User: The target is a Paenibacillus protein containing the MpsC domain of a Na+-translocating membrane potential-generating system: MIGKEGWDIEIKDLERELAKLASRIRKDFTERGPVDTRVSIMNHFIILKFTAKFTKPEAFMLEHMQSHSSQIFAEYKVKLALMMREDFNPVFSYINMGLKIEDIETTFFGHDFAEQITVFKMNKDVEVLLKNDEINMP

The starting minibinder is: DIAFELGWQAIVAGRALRRGEHNEATRALLEEIRRRIEDLRANPESSGVSEEVIDVLTDYFREVAALQ

Predicted starting complex, target first:
């Protein structure tokens, strides 16, 4: 049985390993990939933050989607979230076979859409899984 | 919206190429995108897509196609 101090270290270790994997997964979406990737685990939520650079055509397409109509940009975000779900499902299944994504939200902040936040709502409390030693460290 | 669909298809193709998926499915997707952009440019009044948007799609598609 892992003590409280080992449990806190395991949360940080899981966040660090997930950030590495998330960075590798995210780099395939754009030409340049992310310059920074952060992960935060909080109960049922796994929060990814990417900081990225876009080429001029990439930034142009994102601006076009947003400026053309809020409905088109909303559709883009939904499609991006579905692709993120596809890429991350194997990662979460490896961590715990019963760990599944219940909901996902992806959105952008800042000028040129440089900051992306993706939030996964999981079917299980990830901190509880760590406390119970039910995590396969990726 | 045809412009959005083509932009999204280009994103999907770019991701596949960056993952090293230089297969027939990816090549077919790229050819379809190219053909549909050509059709938009040849038939501007029937599509309802402005020349400015078609130019942006063309630039983006060229960037993605360069990954081949």

Where do they meet?

Reply: The binder's first and third helices lie against a mostly helical target surface. It includes nonpolar Phe29, Pro57, Phe60, Met61, Tyr76 and Met83, and acidic Asp28, Glu31, Glu86 and Asp87. All structures here are computed, and every verdict on binding is a prediction from the modeled interface, not a measurement.

User: The first round combines G7N, R18E and R19K. Binder Gly7 grazes target Met61, Arg18 pairs with target Glu31 and hydrogen-bonds to nearby backbone, and Arg19 pairs with target Asp28 and Asp87. What happens?

Reply: The variant ranks far lower, with no reliable pose. Glu18 may be repelled by the acidic patch, but no replacement is tested alone.

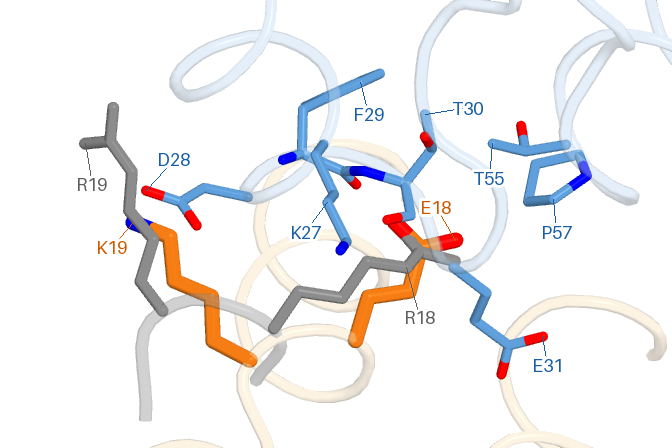
R18E and R19K near target Asp28 and Glu31, with old side chains gray, new ones orange and target residues blue. The close-ups each come from a single predicted structure, whose polar contacts are dashed; the text counts only contacts that most of the models share.

User: What about D1S, where binder Asp1 rests on target Ile72?

Reply: It is inferior by the score. No dependable pose emerges, so the cause is unclear.

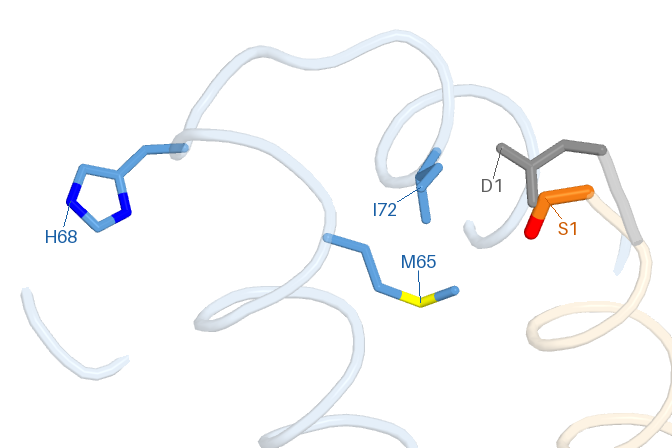
D1S near target Met65, His68 and Ile72.

User: And I11L? Binder Ile11 only brushes target Tyr76.

Reply: This is predicted to be beneficial and becomes the current lead. Leu11 packs against target Met83, and binder Asp59 gains contact with target Pro57. Leucine branches farther from the backbone, which may suit this nonpolar patch.

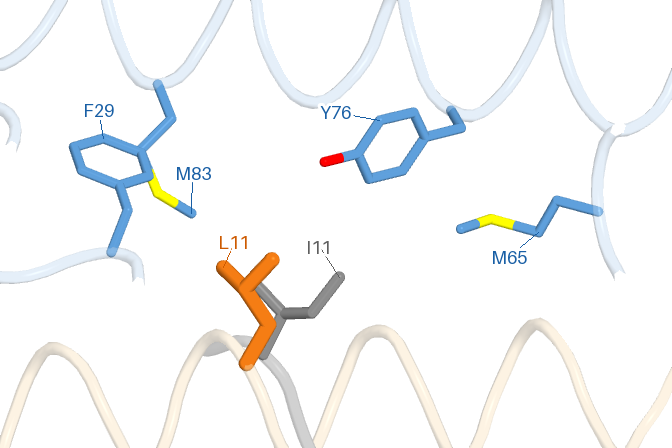
I11L among target Phe29, Tyr76 and Met83.

User: How does G14K fare, with binder Gly14 just grazing target Asp28?

Reply: It ranks lower. Lys14 forms a salt bridge with target Glu58 and a hydrogen bond to the Phe29 backbone, but binder Arg18 loses its Glu31 salt bridge and Asp28 hydrogen bond. The lysine seems to gain at its neighbor's expense.

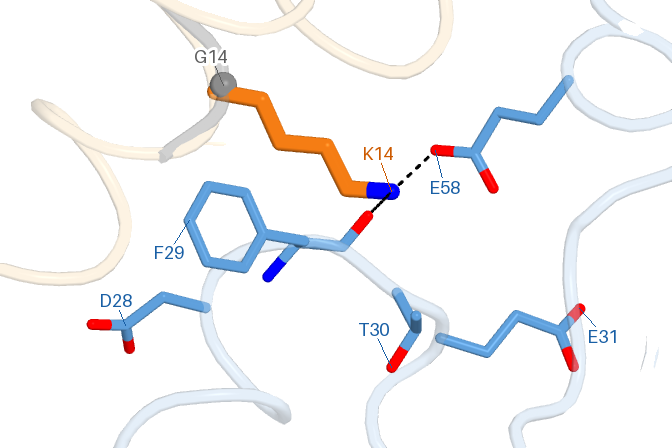
G14K near target Phe29, Glu31 and Glu58.

User: In the current lead, binder Asp1 touches target Ile72 and hydrogen-bonds to His68. What does D1S do here?

Reply: The calculation disfavors it. Ser1 merely skims target Met65, and the binder's third helix loses packing on target Pro57 and Met61. Serine may be too short to hold the terminus in place.

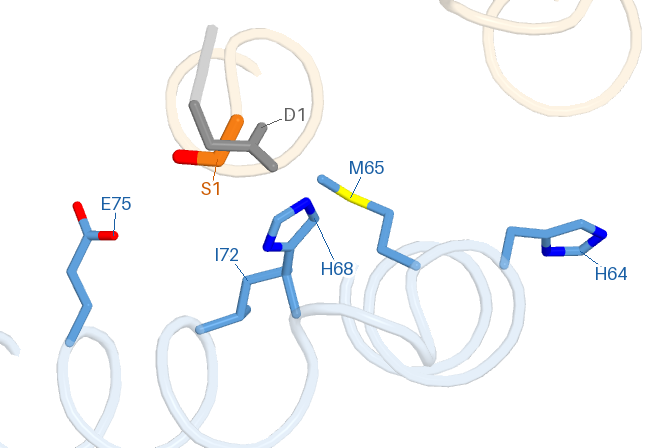
D1S near target Met65, His68 and Ile72.

User: Next come L11I, E32R and R36E. Binder Leu11 contacts target Met83, while Glu32 and Arg36 have no lasting target contact.

Reply: The set is predicted to be deleterious. Ile11 touches target Phe29 instead, and the swapped charges stay off the interface. This fits the earlier preference for leucine, though the charges could also matter.

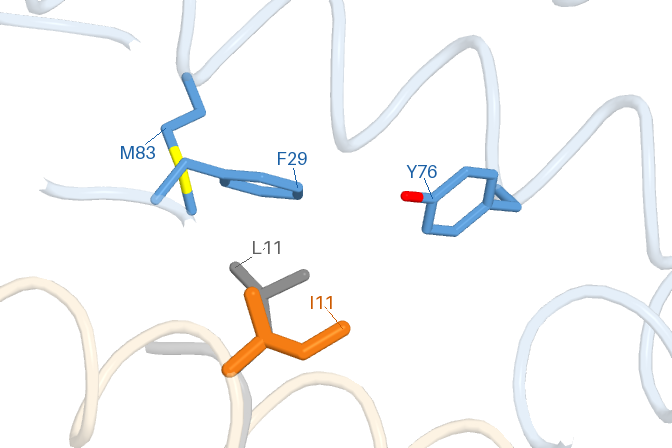
L11I among target Phe29, Tyr76 and Met83.

User: What of R19I, V56L and L57H? Binder Arg19 bridges target Asp28 and Asp87, Val56 touches target Pro57, Phe60 and Met61, and Leu57 touches that same methionine.

Reply: They rank far lower, without a credible pose. Lost salt bridges or a polar histidine against a nonpolar surface could each contribute.

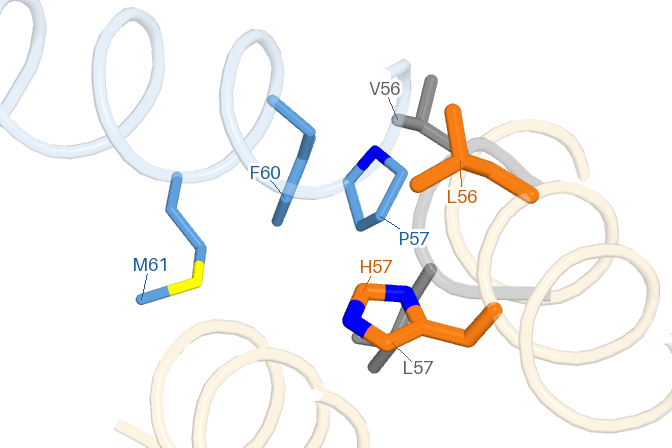
V56L and L57H near target Pro57, Phe60 and Met61.

User: And R15A? Binder Arg15 lies against target Asp28, Phe29 and Met83 and pairs with Asp87.

Reply: It is strongly disfavored, and no pose is trustworthy. Alanine offers neither arginine's reach nor its charge, and both probably count here.

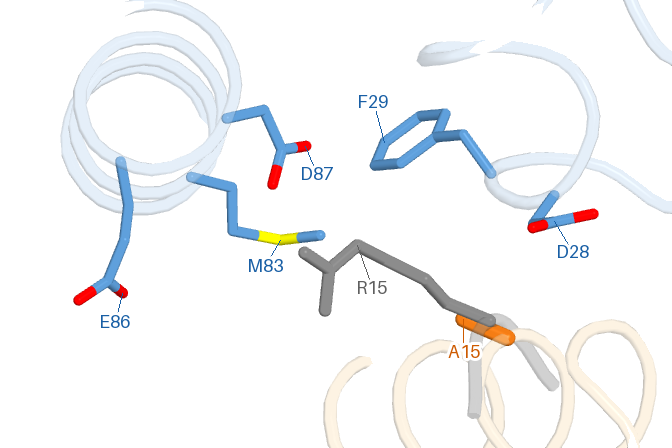
R15A near target Asp28, Phe29, Met83 and Asp87.

User: What does L11W do to the binder leucine that meets target Met83?

Reply: It is far inferior by the score, with no convincing placement. Tryptophan is probably too bulky for a space that suits leucine.

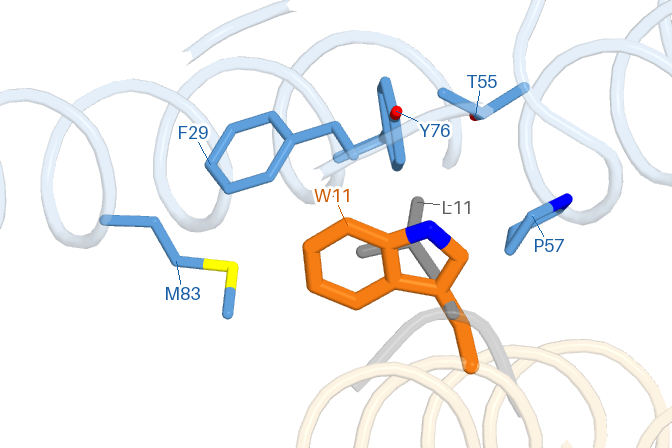
L11W among target Phe29, Tyr76 and Met83.

User: Consider R18G, R19D and V56A. The binder arginines pair with target Glu31, Asp28 and Asp87, and Val56 sits on target Pro57, Phe60 and Met61.

Reply: This is predicted to be strongly deleterious, and the pose is unresolved. Trading positive charges for a negative one beside an acidic patch is a plausible cause, though not an isolated one.

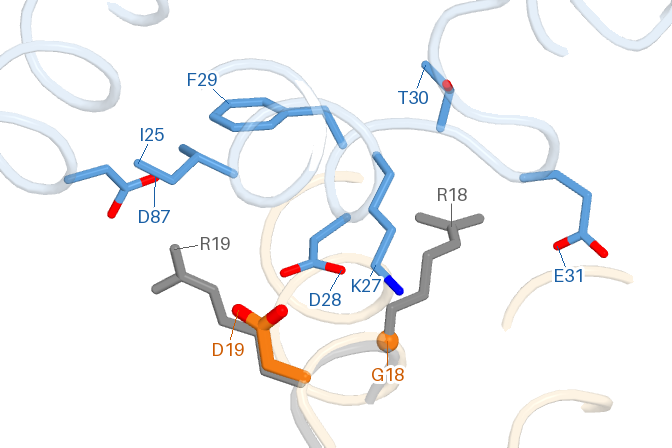
R18G and R19D, laid onto the earlier design's pose, near target Asp28, Glu31 and Asp87.

User: How about D1G, R18V and L67K? Binder Asp1 contacts target His68 and Ile72, Arg18 engages target Asp28, Thr30 and Glu31, and Leu67 brushes that glutamate.

Reply: The variant ranks lower. The pose shifts, Gly1 loses steady contact, and Val18 only skims target Lys27 and Asp28. Lys67 hydrogen-bonds to the target Glu31 backbone, apparently too little compensation.

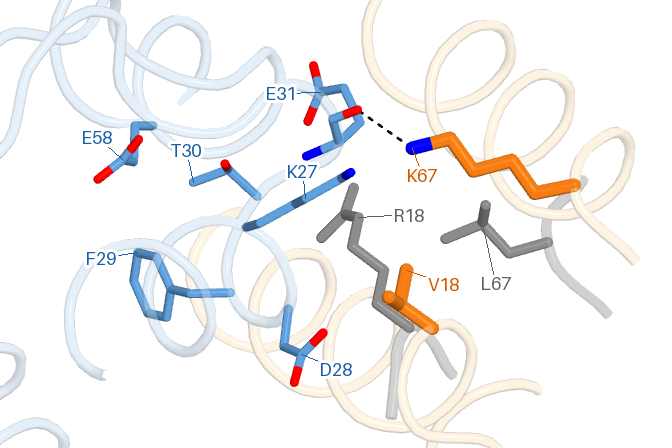
R18V and L67K near target Lys27, Asp28 and Glu31.

User: And R15I, at the binder arginine spanning target Phe29, Met83 and Asp87?

Reply: The calculation strongly disfavors it and finds no reliable pose. Together with alanine, this suggests that nonpolar packing cannot replace a long, positive side chain.

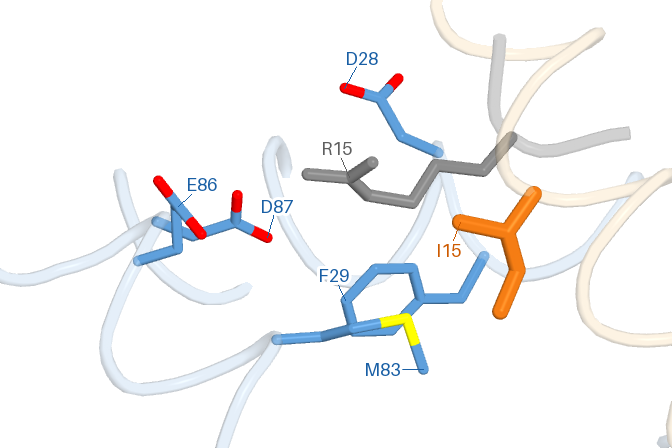
R15I near target Phe29, Met83 and Asp87.

User: What about G7M, where binder Gly7 hardly reaches target Met61?

Reply: It is predicted to be neutral, so the current lead stays. Met7 packs against target Pro57, Phe60 and Met61, but binder Val56 loses target Pro57 and binder Arg18 loses its salt bridge. Gains and losses may cancel.

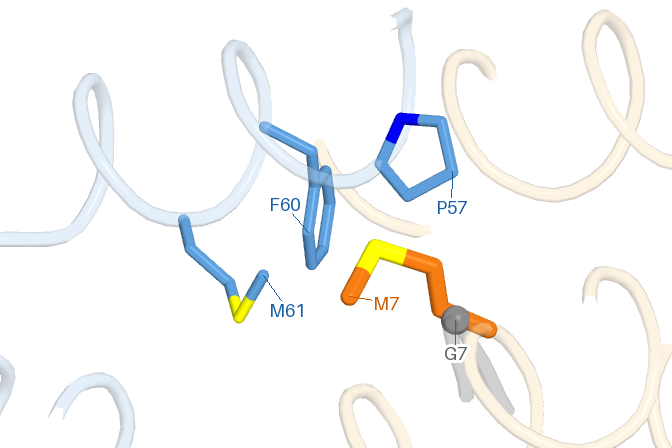
G7M beside target Pro57, Phe60 and Met61.

User: How does V56F fare? Binder Val56 covers target Pro57, Phe60 and Met61.

Reply: It is inferior by the score. Phe56 keeps the first two but misses Met61, and binder Val53 loses target His64. The ring may hold the third helix away.

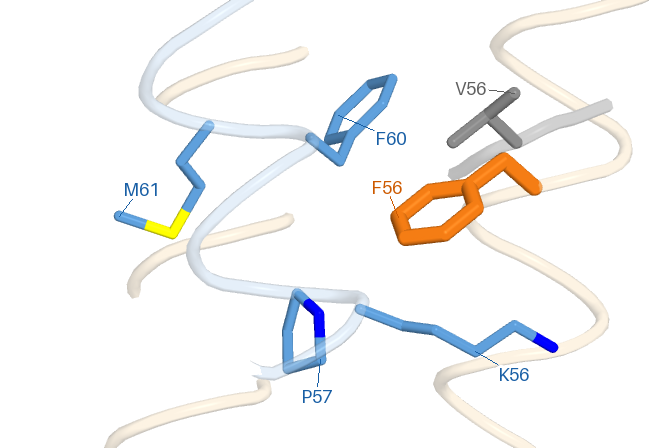
V56F beside target Pro57, Phe60 and Met61.

User: Now G7V, V53S and V56G. Binder Gly7 grazes target Met61, Val53 touches target Phe60 and His64, and Val56 covers target Pro57, Phe60 and Met61.

Reply: The combination is favored and becomes the current lead. In a shifted pose, Val7 takes over the patch Val56 covered, Gly56 just brushes target Lys56, and Ser53 hydrogen-bonds to target Glu63 while still touching Phe60. Shrinking one helix's side chains may make room for the other's, but the credit belongs to the set.

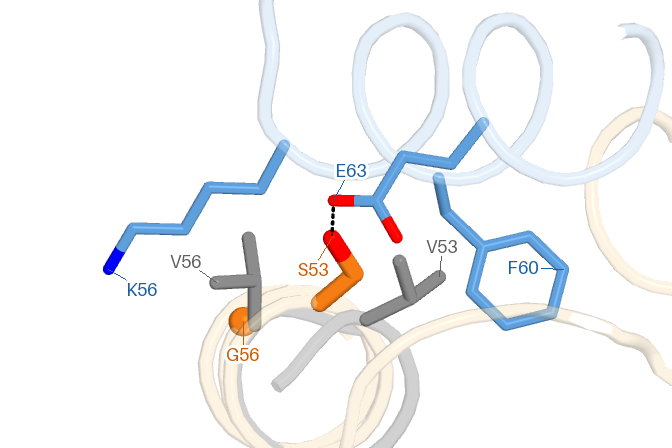
V53S and V56G near target Lys56, Phe60 and Glu63, with the old binder laid onto the new pose.

User: What does G14K do in this background, where binder Gly14 still barely reaches target Asp28?

Reply: It ranks far lower. Lys14 pairs with target Glu31, but the pose moves and binder Val7 and Leu11 both lose target Pro57. Again, a long side chain here seems to disrupt more valuable contacts.

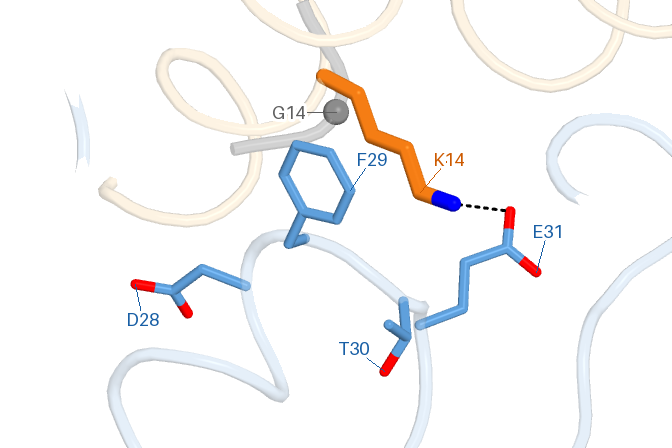
G14K near target Asp28 and Glu31.

User: And E45A? Binder Glu45 sits in a loop without steady target contact.

Reply: It is superior by the score and is carried forward. Ala45 makes no steady contact either, so the contacts do not explain the gain.

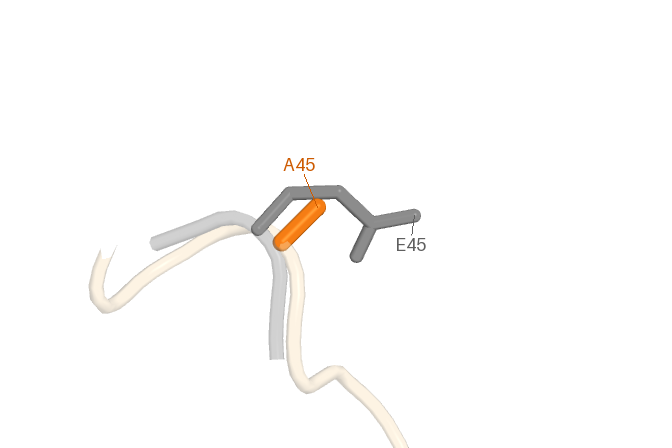
E45A, with no target residue close enough to be drawn.

User: What about A10P? Binder Ala10, in the first helix, has no persistent target contact.

Reply: It is predicted to be beneficial and joins the current lead. Pro10 only brushes target Pro57, but binder Leu11 gains target Thr55 and Tyr76, and the binder Gly48 backbone hydrogen-bonds to target Ser67. Binder Asp1 loses its hold on target His64 and Ile72. Proline usually strains a helix, so a slight bend may reseat this one.

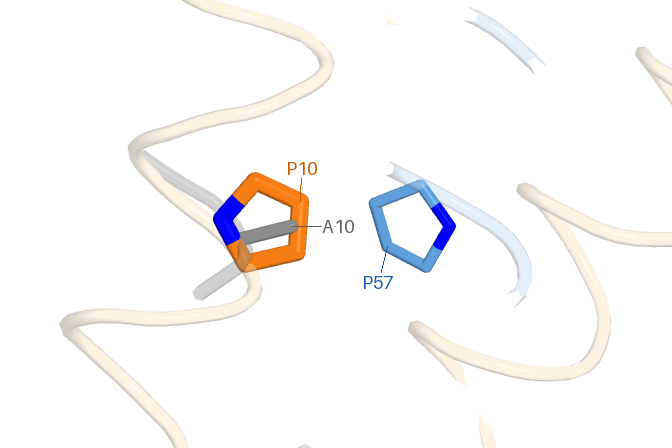
A10P beside target Pro57.

User: Which design is best overall?

Reply: The one carrying G7V, A10P, I11L, E45A, V53S and V56G, which ranks far higher than the start and has a confidently predicted interface: DIAFELVWQPLVAGRALRRGEHNEATRALLEEIRRRIEDLRANPASSGVSEESIDGLTDYFREVAALQ

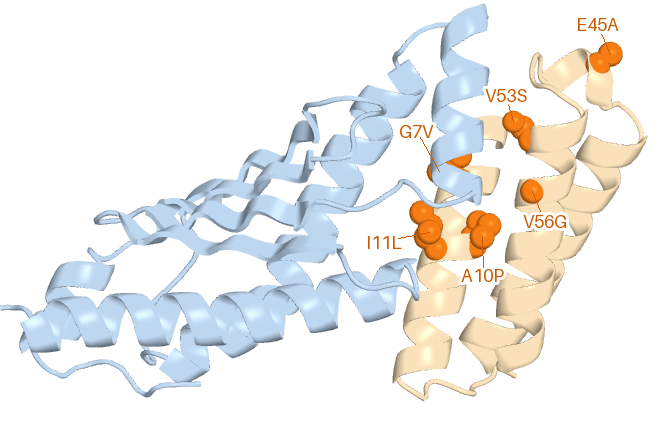
The final complex, with the target pale blue, the binder pale orange and side chains that differ from the start as orange spheres.

User: So what does this target want from a binder?

Reply: The predictions favor arginines facing the target's acidic patch. Binder Arg15, pairing with target Glu86 and Asp87, has the clearest support. Arg18 and Arg19, against target Asp28, were replaced only in combinations, all disfavored.

Beside them, binder Phe4, Val7, Trp8 and Leu11 cover the largely nonpolar surface around target Phe29, Pro57, Met61, Tyr76 and Met83, with leucine preferred at 11. Binder Leu57 and Tyr60 add packing on target Pro57. Small residues at binder positions 53 and 56 are favored together with Val7, and Ser53 and the preceding loop supply hydrogen bonds to target Glu63, His64 and Ser67. Pro10 and Ala45 are favored despite little or no direct contact.

The predictions argue against losing the arginines, or placing serine at binder position 1, tryptophan at 11, lysine at 14 or phenylalanine at 56. A new contact seems worthwhile only when it outweighs those it displaces.